# Reading a Binder Interface, One Mutation at a Time

## The two chains and the site

The target is a type III secretion system chaperone from Mailhella, a protein of the family that looks after secreted proteins before export. The binder is a 66-residue minibinder.

Target sequence: MRKTMHELTTGYAAATGCICKAEEGSCQAVLSVEGLEIQIGLVESSGMLAFQTGVALVPSRGREEFCLKLLAANNLFSDTMGFTLGVDEAQELVTLQLAWDISRLDAEGFARIVNNLLAVAADWMLRLDQWRPSADGGGDEPAASSEDMPFVNFLQV

Starting binder sequence: MSPEERAEKKREIFDRVNALYLRALEAILRESGEMSDEEIEERLREADAEHEREMEAFMERARAAD

Here is the predicted structure of the unmutated complex.
């Protein structure tokens, strides 16, 4: 019962009613689930299926302290279900991602990964929304930019 | 927000995500056609029970951190 990336993503969308942008034969897809956009990509050389979503903007101040917090958190997999925090430098976006061997993935496993990502991402959005630099942080600029983060709607419930 | 209030908010989020997972799981199992309604219901109960155990452990850890 091995499924392609296209079959897994469209099957999940059909099961949950979420919005799916996935073209057959593509190595990339996007799921819109509970206000999060999850980027899904197949790494052809390894057969690994990657899942990624953004959870916060990188702040304008205190970046070294902030990035150290992200690095330290990557040693705490009990709350992340194996996902890793990272930074998309071009977008200045904090991300969560995981890669899984697609040959070992069925529809139930796919749904579990997506749901674990939703839970972990929501947790990290909450944590990072409250983060402030330790020094004279220059006020609370990060709080004023929540409108630029498409994921805030998920936490408004 | 107090530590307890933060834990409660996280619990609410986790419960909602679990509900989505149960809907996905049910649809997946029914489409396979390999399981009876009773078998599907048992699988959903097992998943929900596991979620509840995880949430109880989470809340206990959150209280102990006080």
């Amino acid at each position: 019962m091995r499924k392609t990336m296209h079959e897994l993503t469209t099957g999940y969308a059909a099961a949950t009613g979420c919005i799916c942008k996935a073209e057959e034969g593509s190595c990339q897809a996007v799921l819109s689930v509970e206000g999060l956009e999850i980027q899904i990509g197949l790494v052809e050389s390894s057969g690994m299926l990657a899942f990624q979503t953004g959870v916060a903007l990188v702040p304008s101040r205190g970046r070294e302290e902030f990035c150290l917090k992200l690095l330290a958190a990557n040693n705490l997999f009990s709350d992340t279900m194996g996902f890793t925090l990272g930074v998309d430098e071009a977008q200045e976006l904090v991300t969560l991602q995981l890669a899984w061997d697609i040959s070992r993935l069925d529809a139930e496993g796919f749904a579990r990964i997506v749901n674990n990502l939703l839970a972990v991402a929501a947790d990290w959005m909450l944590r990072l929304d409250q983060w402030r630099p330790s020094a004279d942080g220059g006020g609370d600029e990060p709080a004023a930019s929540s409108e630029d983060m498409p994921f805030v709607n998920f936490l408004q419930v | 927000m107090s530590p307890e209030e933060r834990a409660e908010k996280k619990r609410e989020i986790f419960d909602r995500v679990n509900a989505l997972y149960l809907r996905a799981l049910e649809a997946i199992l029914r489409e396979s056609g390999e399981m009876s309604d009773e078998e599907i219901e048992e699988r959903l109960r097992e998943a929900d029970a596991e979620h509840e155990r995880e949430m109880e452990a989470f809340m206990e850890r959150a209280r102990a951190a006080d």

Helix 1 of the binder does most of the touching. Its K10, I13, F14 and V17 face a largely greasy target surface that includes L118, A119, A122 and L126, with D123 at its edge. R16 reaches E34 and F154. Further along, L20 meets T16, Y21 sits among A111, R112 and N115, and L25 and I28 lie by E108. From helix 2, R43 pairs with E108.

Nothing here was measured in a lab: the structures are modelled, and each verdict rests on how a prediction model rates the interface. Each mutant starts from the running best, at first the starting design, and its mutations are kept only if the prediction improves.

## Helix 1, from R16 to L25

Take R16Q with A24S. The binder's R16 forms a salt bridge with the target's E34 and a side-chain H-bond to the backbone of F154, while A24 just grazes Y12, A15, T16 and A111. Does binding survive R16Q and A24S intact?

No, it is predicted to weaken greatly. The model finds no placement it trusts, so there are no new contacts to read. Glutamine has no charge to offer E34, which may contribute, but the pair can't be split.

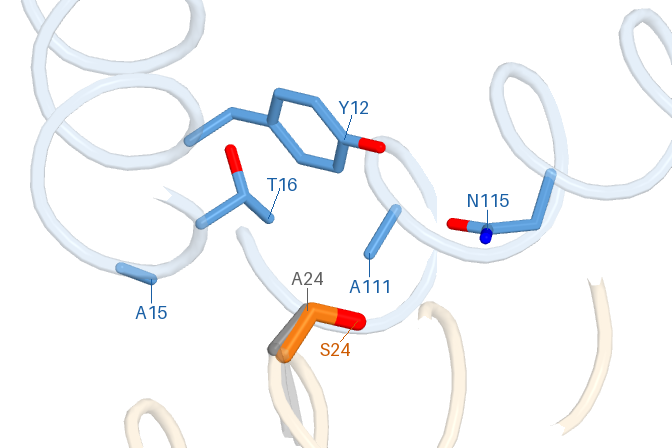
A24S on the binder, with the old side chain gray, the new one orange and target residues Y12, A15, T16, A111 and N115 blue. In every panel, a dashed line is a polar contact in that particular model; some don't hold up in repeat predictions, and the text doesn't count them.

Next come Y21Q, R23Q and A24I together. Y21 lies against A111, R112 and N115; R23 and A24 make only light contact. Does this trio make the binder a better binder?

No, a far worse one, by prediction. Again the model settles on no reliable pose. Glutamine lacks tyrosine's broad ring, a plausible part of the loss, though three mutations share the blame.

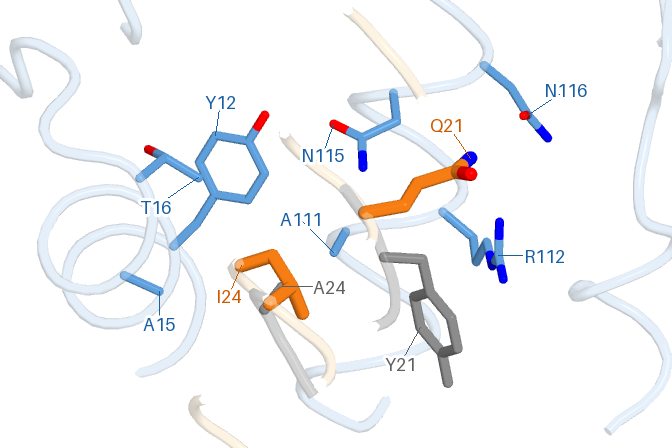
Y21Q and A24I on the binder, near target residues A15, T16, A111, R112 and N115.

Now pair R23K with L25F. R23 brushes A15, and L25 rests against E108. Should you expect R23K and L25F to leave binding to the target intact, or change it?

Change it, for the worse, the model says. K23 now touches T16 and F25 stays on E108, but R43 loses its salt bridge with E108. Perhaps the bulkier phenylalanine crowds that spot; the pair leaves this open.

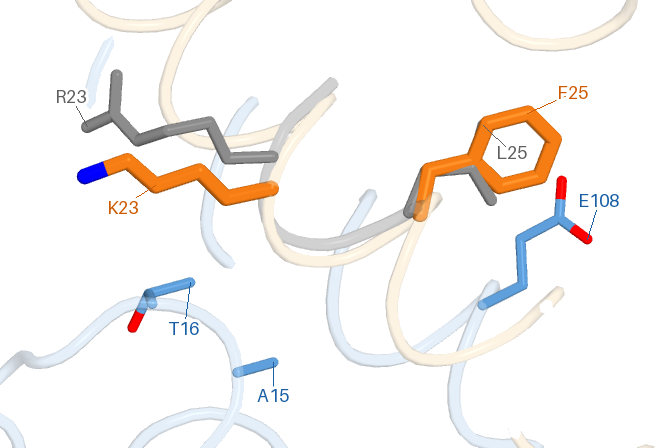
R23K and L25F on the binder, near target residues A15, T16 and E108.

Y21K comes alone, so whatever happens belongs to it. The tyrosine it replaces still covers A111, R112 and N115. Is binding to the target preserved in the Y21K variant?

No, it's predicted to be sharply reduced, with no dependable pose. Lysine gives up the aromatic ring and brings a positive charge towards R112, which is positive too; that is the likely trouble.

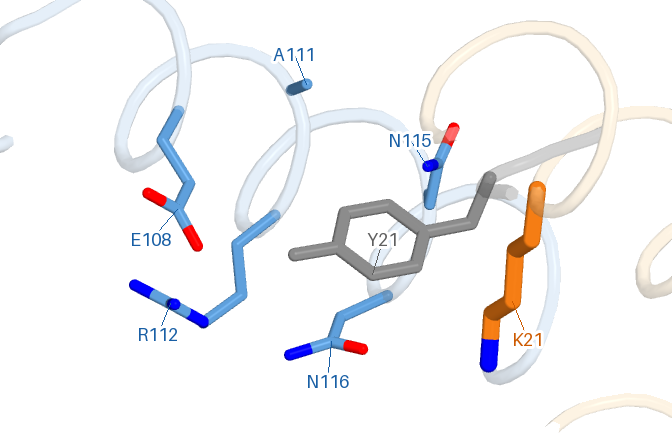
Y21K on the binder, near target residues E108, A111, R112 and N115.

A gentler change at the same position, Y21F, arrives with V17D. V17 nestles among N115, L118, A119 and F154. What are V17D and Y21F likely to do to binding?

Likely diminish it. F21 keeps all three of tyrosine's contacts, whereas D17 keeps only L118. A charged side chain suits that greasy patch poorly, so V17D is the likelier culprit, though not a proven one.

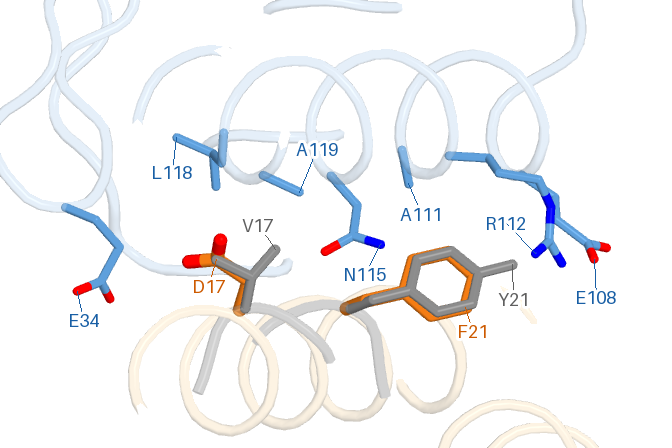
V17D and Y21F on the binder, near target residues R112, N115, L118 and A119.

R16K, on its own, swaps one positive side chain for another. R16 holds E34 by a salt bridge and the backbone of F154 by an H-bond. Does binding survive R16K intact?

No, it is predicted to weaken. K16 still leans on E34, but neither the salt bridge nor the H-bond appears. Keeping the charge seems not to be enough; arginine's larger head can make more H-bonds.

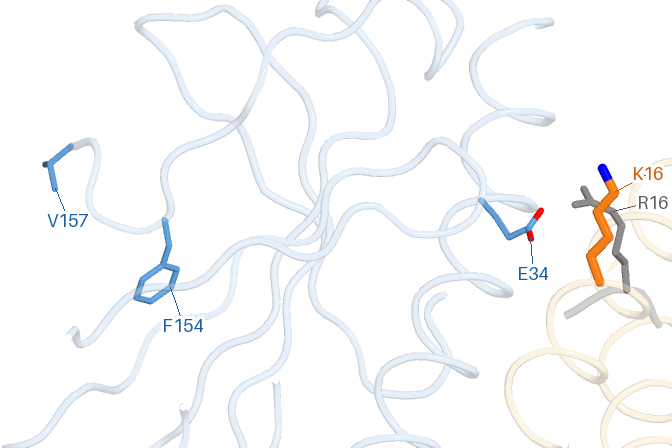
R16K on the binder, near target residues E34, F154 and V157.

## Helix 2, the first loop and their neighbors

R23K returns, this time with A47E in helix 2. R23 only grazes A15, and A47 has no steady target contact. Do R23K and A47E make this binder a better binder?

Yes, the prediction improves, and both mutations join the running best. K23's side chain now H-bonds to the backbone of T16, and E47 forms a salt bridge with R112. Opposite charges meeting at R112 may well help, but the two gains come together.

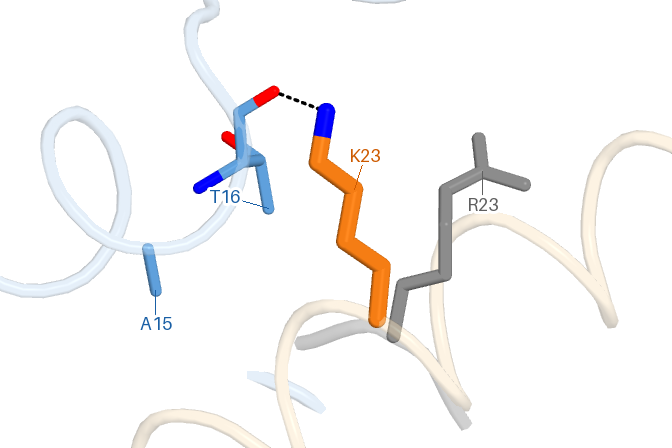
R23K on the binder, near target residues A15 and T16.

S2 lies in the loop before helix 1, with no steady contact to the target. Should you expect S2T to leave binding to the target intact, or change it?

Leave it intact, as far as the model can tell. T2 finds no target contact either, and the running best stays as it was. A small polar residue replacing another, away from the target, has little to act on.

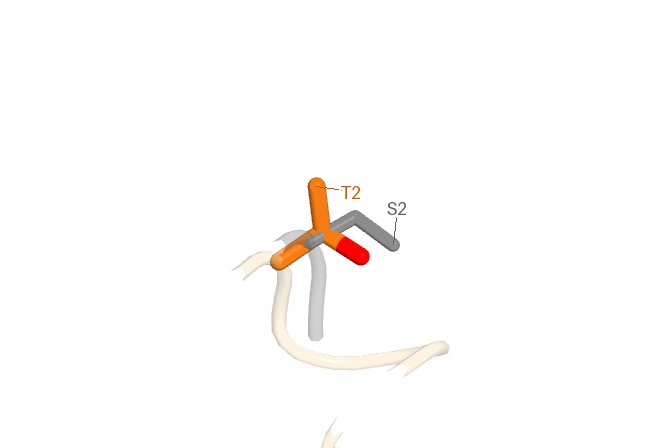
S2T on the binder, with no target residue close enough to be drawn.

Now three mutations: R16K, L20A and A24G. In the running best, R16 H-bonds to the backbone of L155, L20 covers T16, and A24 touches Y12. Is binding to the target preserved in this variant?

No, it's predicted to be greatly reduced, and the pose can't be trusted. All three side chains get smaller, so lost contact is a fair guess, but nothing here says which loss matters most.

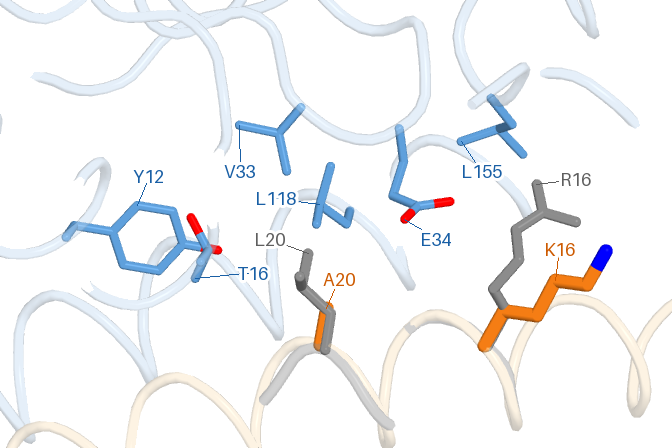
R16K and L20A, with the variant laid onto the earlier design's pose, near target residues T16, E34, L118 and L155.

M1F and E47D come next. M1 touches nothing steadily, while E47 holds its salt bridge with R112. What are M1F and E47D likely to do to binding?

Likely diminish it. F1 gains no steady contact, and D47 only skims R112. Aspartate has the same charge on a shorter side chain, so reach may be the problem, although M1F can't be ruled out.

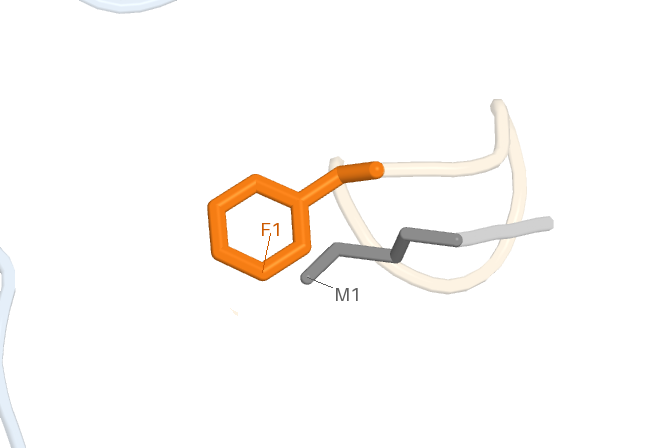
M1F on the binder, with the old binder laid onto the new pose and no target residue close enough to be drawn.

E47 is tested again, now as E47K, alongside L25V. E47 pairs with R112, and L25 sits on E108. Does binding survive L25V and E47K intact?

No, it is expected to weaken. V25 remains on E108, and K47 switches partners to form a salt bridge with E108. That leaves R112 without its acidic partner, a possible reason, but L25V may share in the loss.

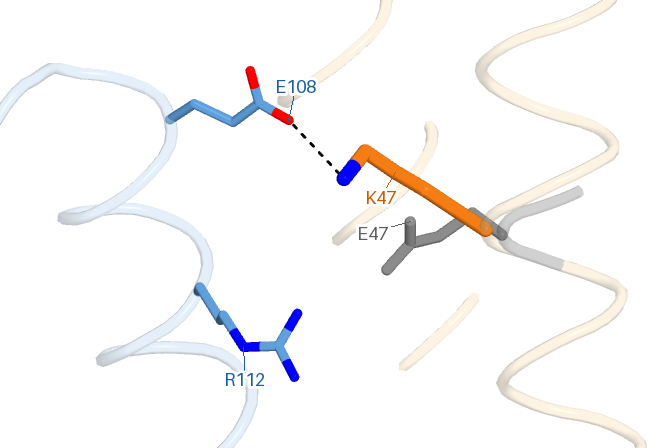
E47K on the binder, near target residues E108 and R112.

## L20 and A24, midway along helix 1

L20G stands alone. The leucine rests on T16, beside K23 and A24 with their own contacts. Does L20G make this binder a better binder?

No, a much worse one, according to the model. G20 touches nothing steadily, K23 loses T16, and A24 loses Y12. Glycine has no side chain to fill the space, and it also tends to loosen a helix.

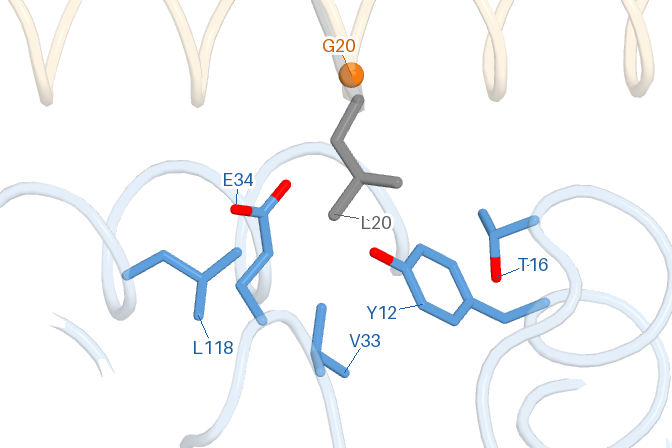
L20G on the binder, near target residues Y12, T16, V33, E34 and L118.

In the next mutant, R6H and A24L go in together. R6 lies along Q130, and A24 touches Y12. Should you expect them to leave binding to the target intact, or change it?

Change it, much for the worse, by prediction, with no pose firm enough to read. Leucine is far bulkier than alanine and may not fit beside Y12, but R6H clouds the verdict.

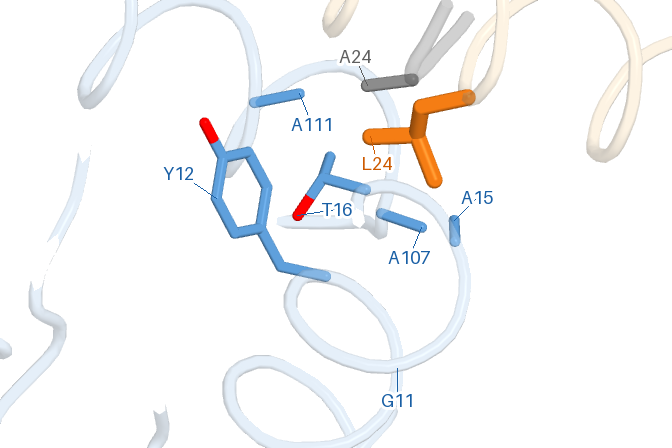
A24L on the binder, near target residues Y12, A15, T16 and A111.

## The greasy face, from K10 to I28

F14Y, V17F and A27V arrive as a set. F14 covers A119 and D123, V17 touches N115 and L118, and A27 meets A15. Is binding to the target preserved in this variant?

Preserved and improved, the model predicts, so all three are carried forward. The pose shifts. Y14 adds M81, F17 reaches E34, L118 and A119 while its backbone H-bonds to N115, and V27 stays on A15. More greasy surface may help, but no single mutation earns the credit.

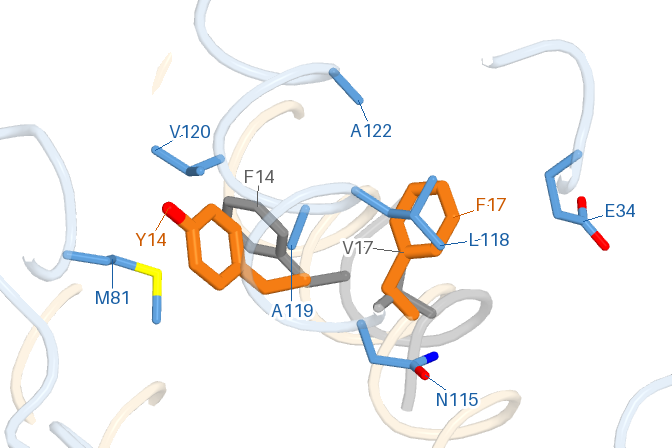
F14Y and V17F on the binder, near target residues E34, M81, L118, A119 and A122.

K10 lies against D123, with the like-charged R127 nearby. What's K10L, made alone, likely to do to binding?

Likely enhance it, and it becomes part of the running best. L10 now touches A122, D123 and L126. Leucine probably suits this mostly greasy spot better than a charged lysine does, even though I13 and Y14 give up some contacts.

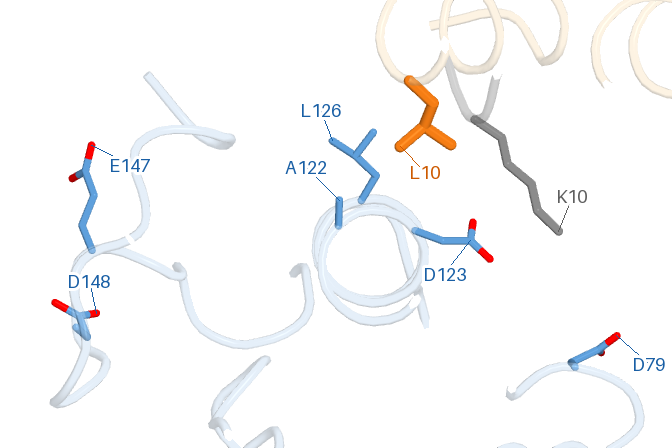
K10L on the binder, near target residues A122, D123 and L126.

Three mutations follow: F17I, Y21D and I28W. F17 covers E34, L118, A119 and A122; Y21 touches A111, R112 and N115 and H-bonds to R112; I28 sits by A107 and E108. Does binding survive them intact?

No, it is predicted to weaken severely. I17 keeps L118 and A119, and W28 adds A111, but D21 is left with just an H-bond to N115. Losing the tyrosine ring is a likely cause, not an isolated one.

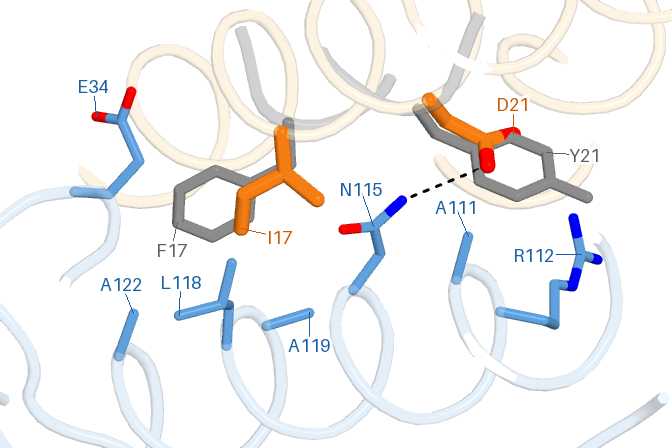
F17I and Y21D on the binder, near target residues A111, R112, N115, L118 and A119.

Finally, R6H is paired with F17K. R6 now rests on L126, and F17 still spans E34, L118, A119 and A122. Do R6H and F17K make this binder a better binder?

No, a far worse one, in the model's view. H6 keeps L126, but K17 holds only A119. A charged lysine is a poor match for the greasy patch, which probably matters, though R6H came along too.

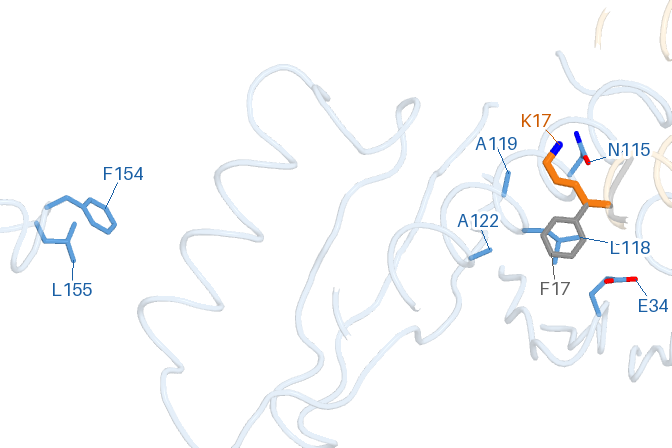
F17K on the binder, near target residues E34, L118, A119 and A122.

## The complete design

The overall best is therefore the running best after K10L, carrying R23K, A47E, F14Y, V17F, A27V and K10L. It is predicted to be a far better binder than the starting design.

Final binder sequence: MSPEERAEKLREIYDRFNALYLKALEVILRESGEMSDEEIEERLREEDAEHEREMEAFMERARAAD

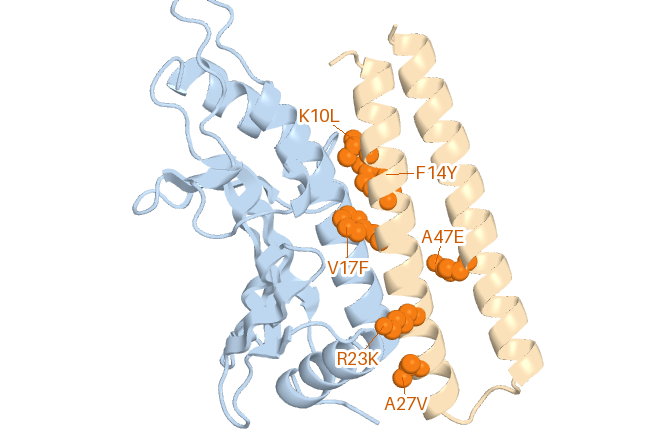
The whole final complex, target pale blue and binder pale orange, with side chains that differ from the start as orange spheres.

## What this target wants from a binder

The predictions favor a helix with a greasy face. Position 10 favors leucine over lysine against A122 and L126, a result that stands on its own. Position 17 seems to want a large greasy side chain near L118 and A119; both charged replacements there go with losses, though always in company.

L20 should stay: glycine alone costs a great deal. Position 21 calls for an aromatic ring beside A111, R112 and N115. Lysine alone fails badly in the model, and glutamine and aspartate fare no better in mixed company. Keep A24 too, more cautiously: serine, isoleucine, glycine and leucine all accompany large losses, but never alone, and size can't explain them all.

For charge, the predictions favor arginine at 16, facing E34, over lysine. Glutamate at 47 looks well placed for R112, and both replacements tried there come with losses, again alongside other mutations. Avoid charges in the greasy patch, positive charge at position 21 near R112, and trimming at L20. Expect little from swapping S2, which never reaches the target.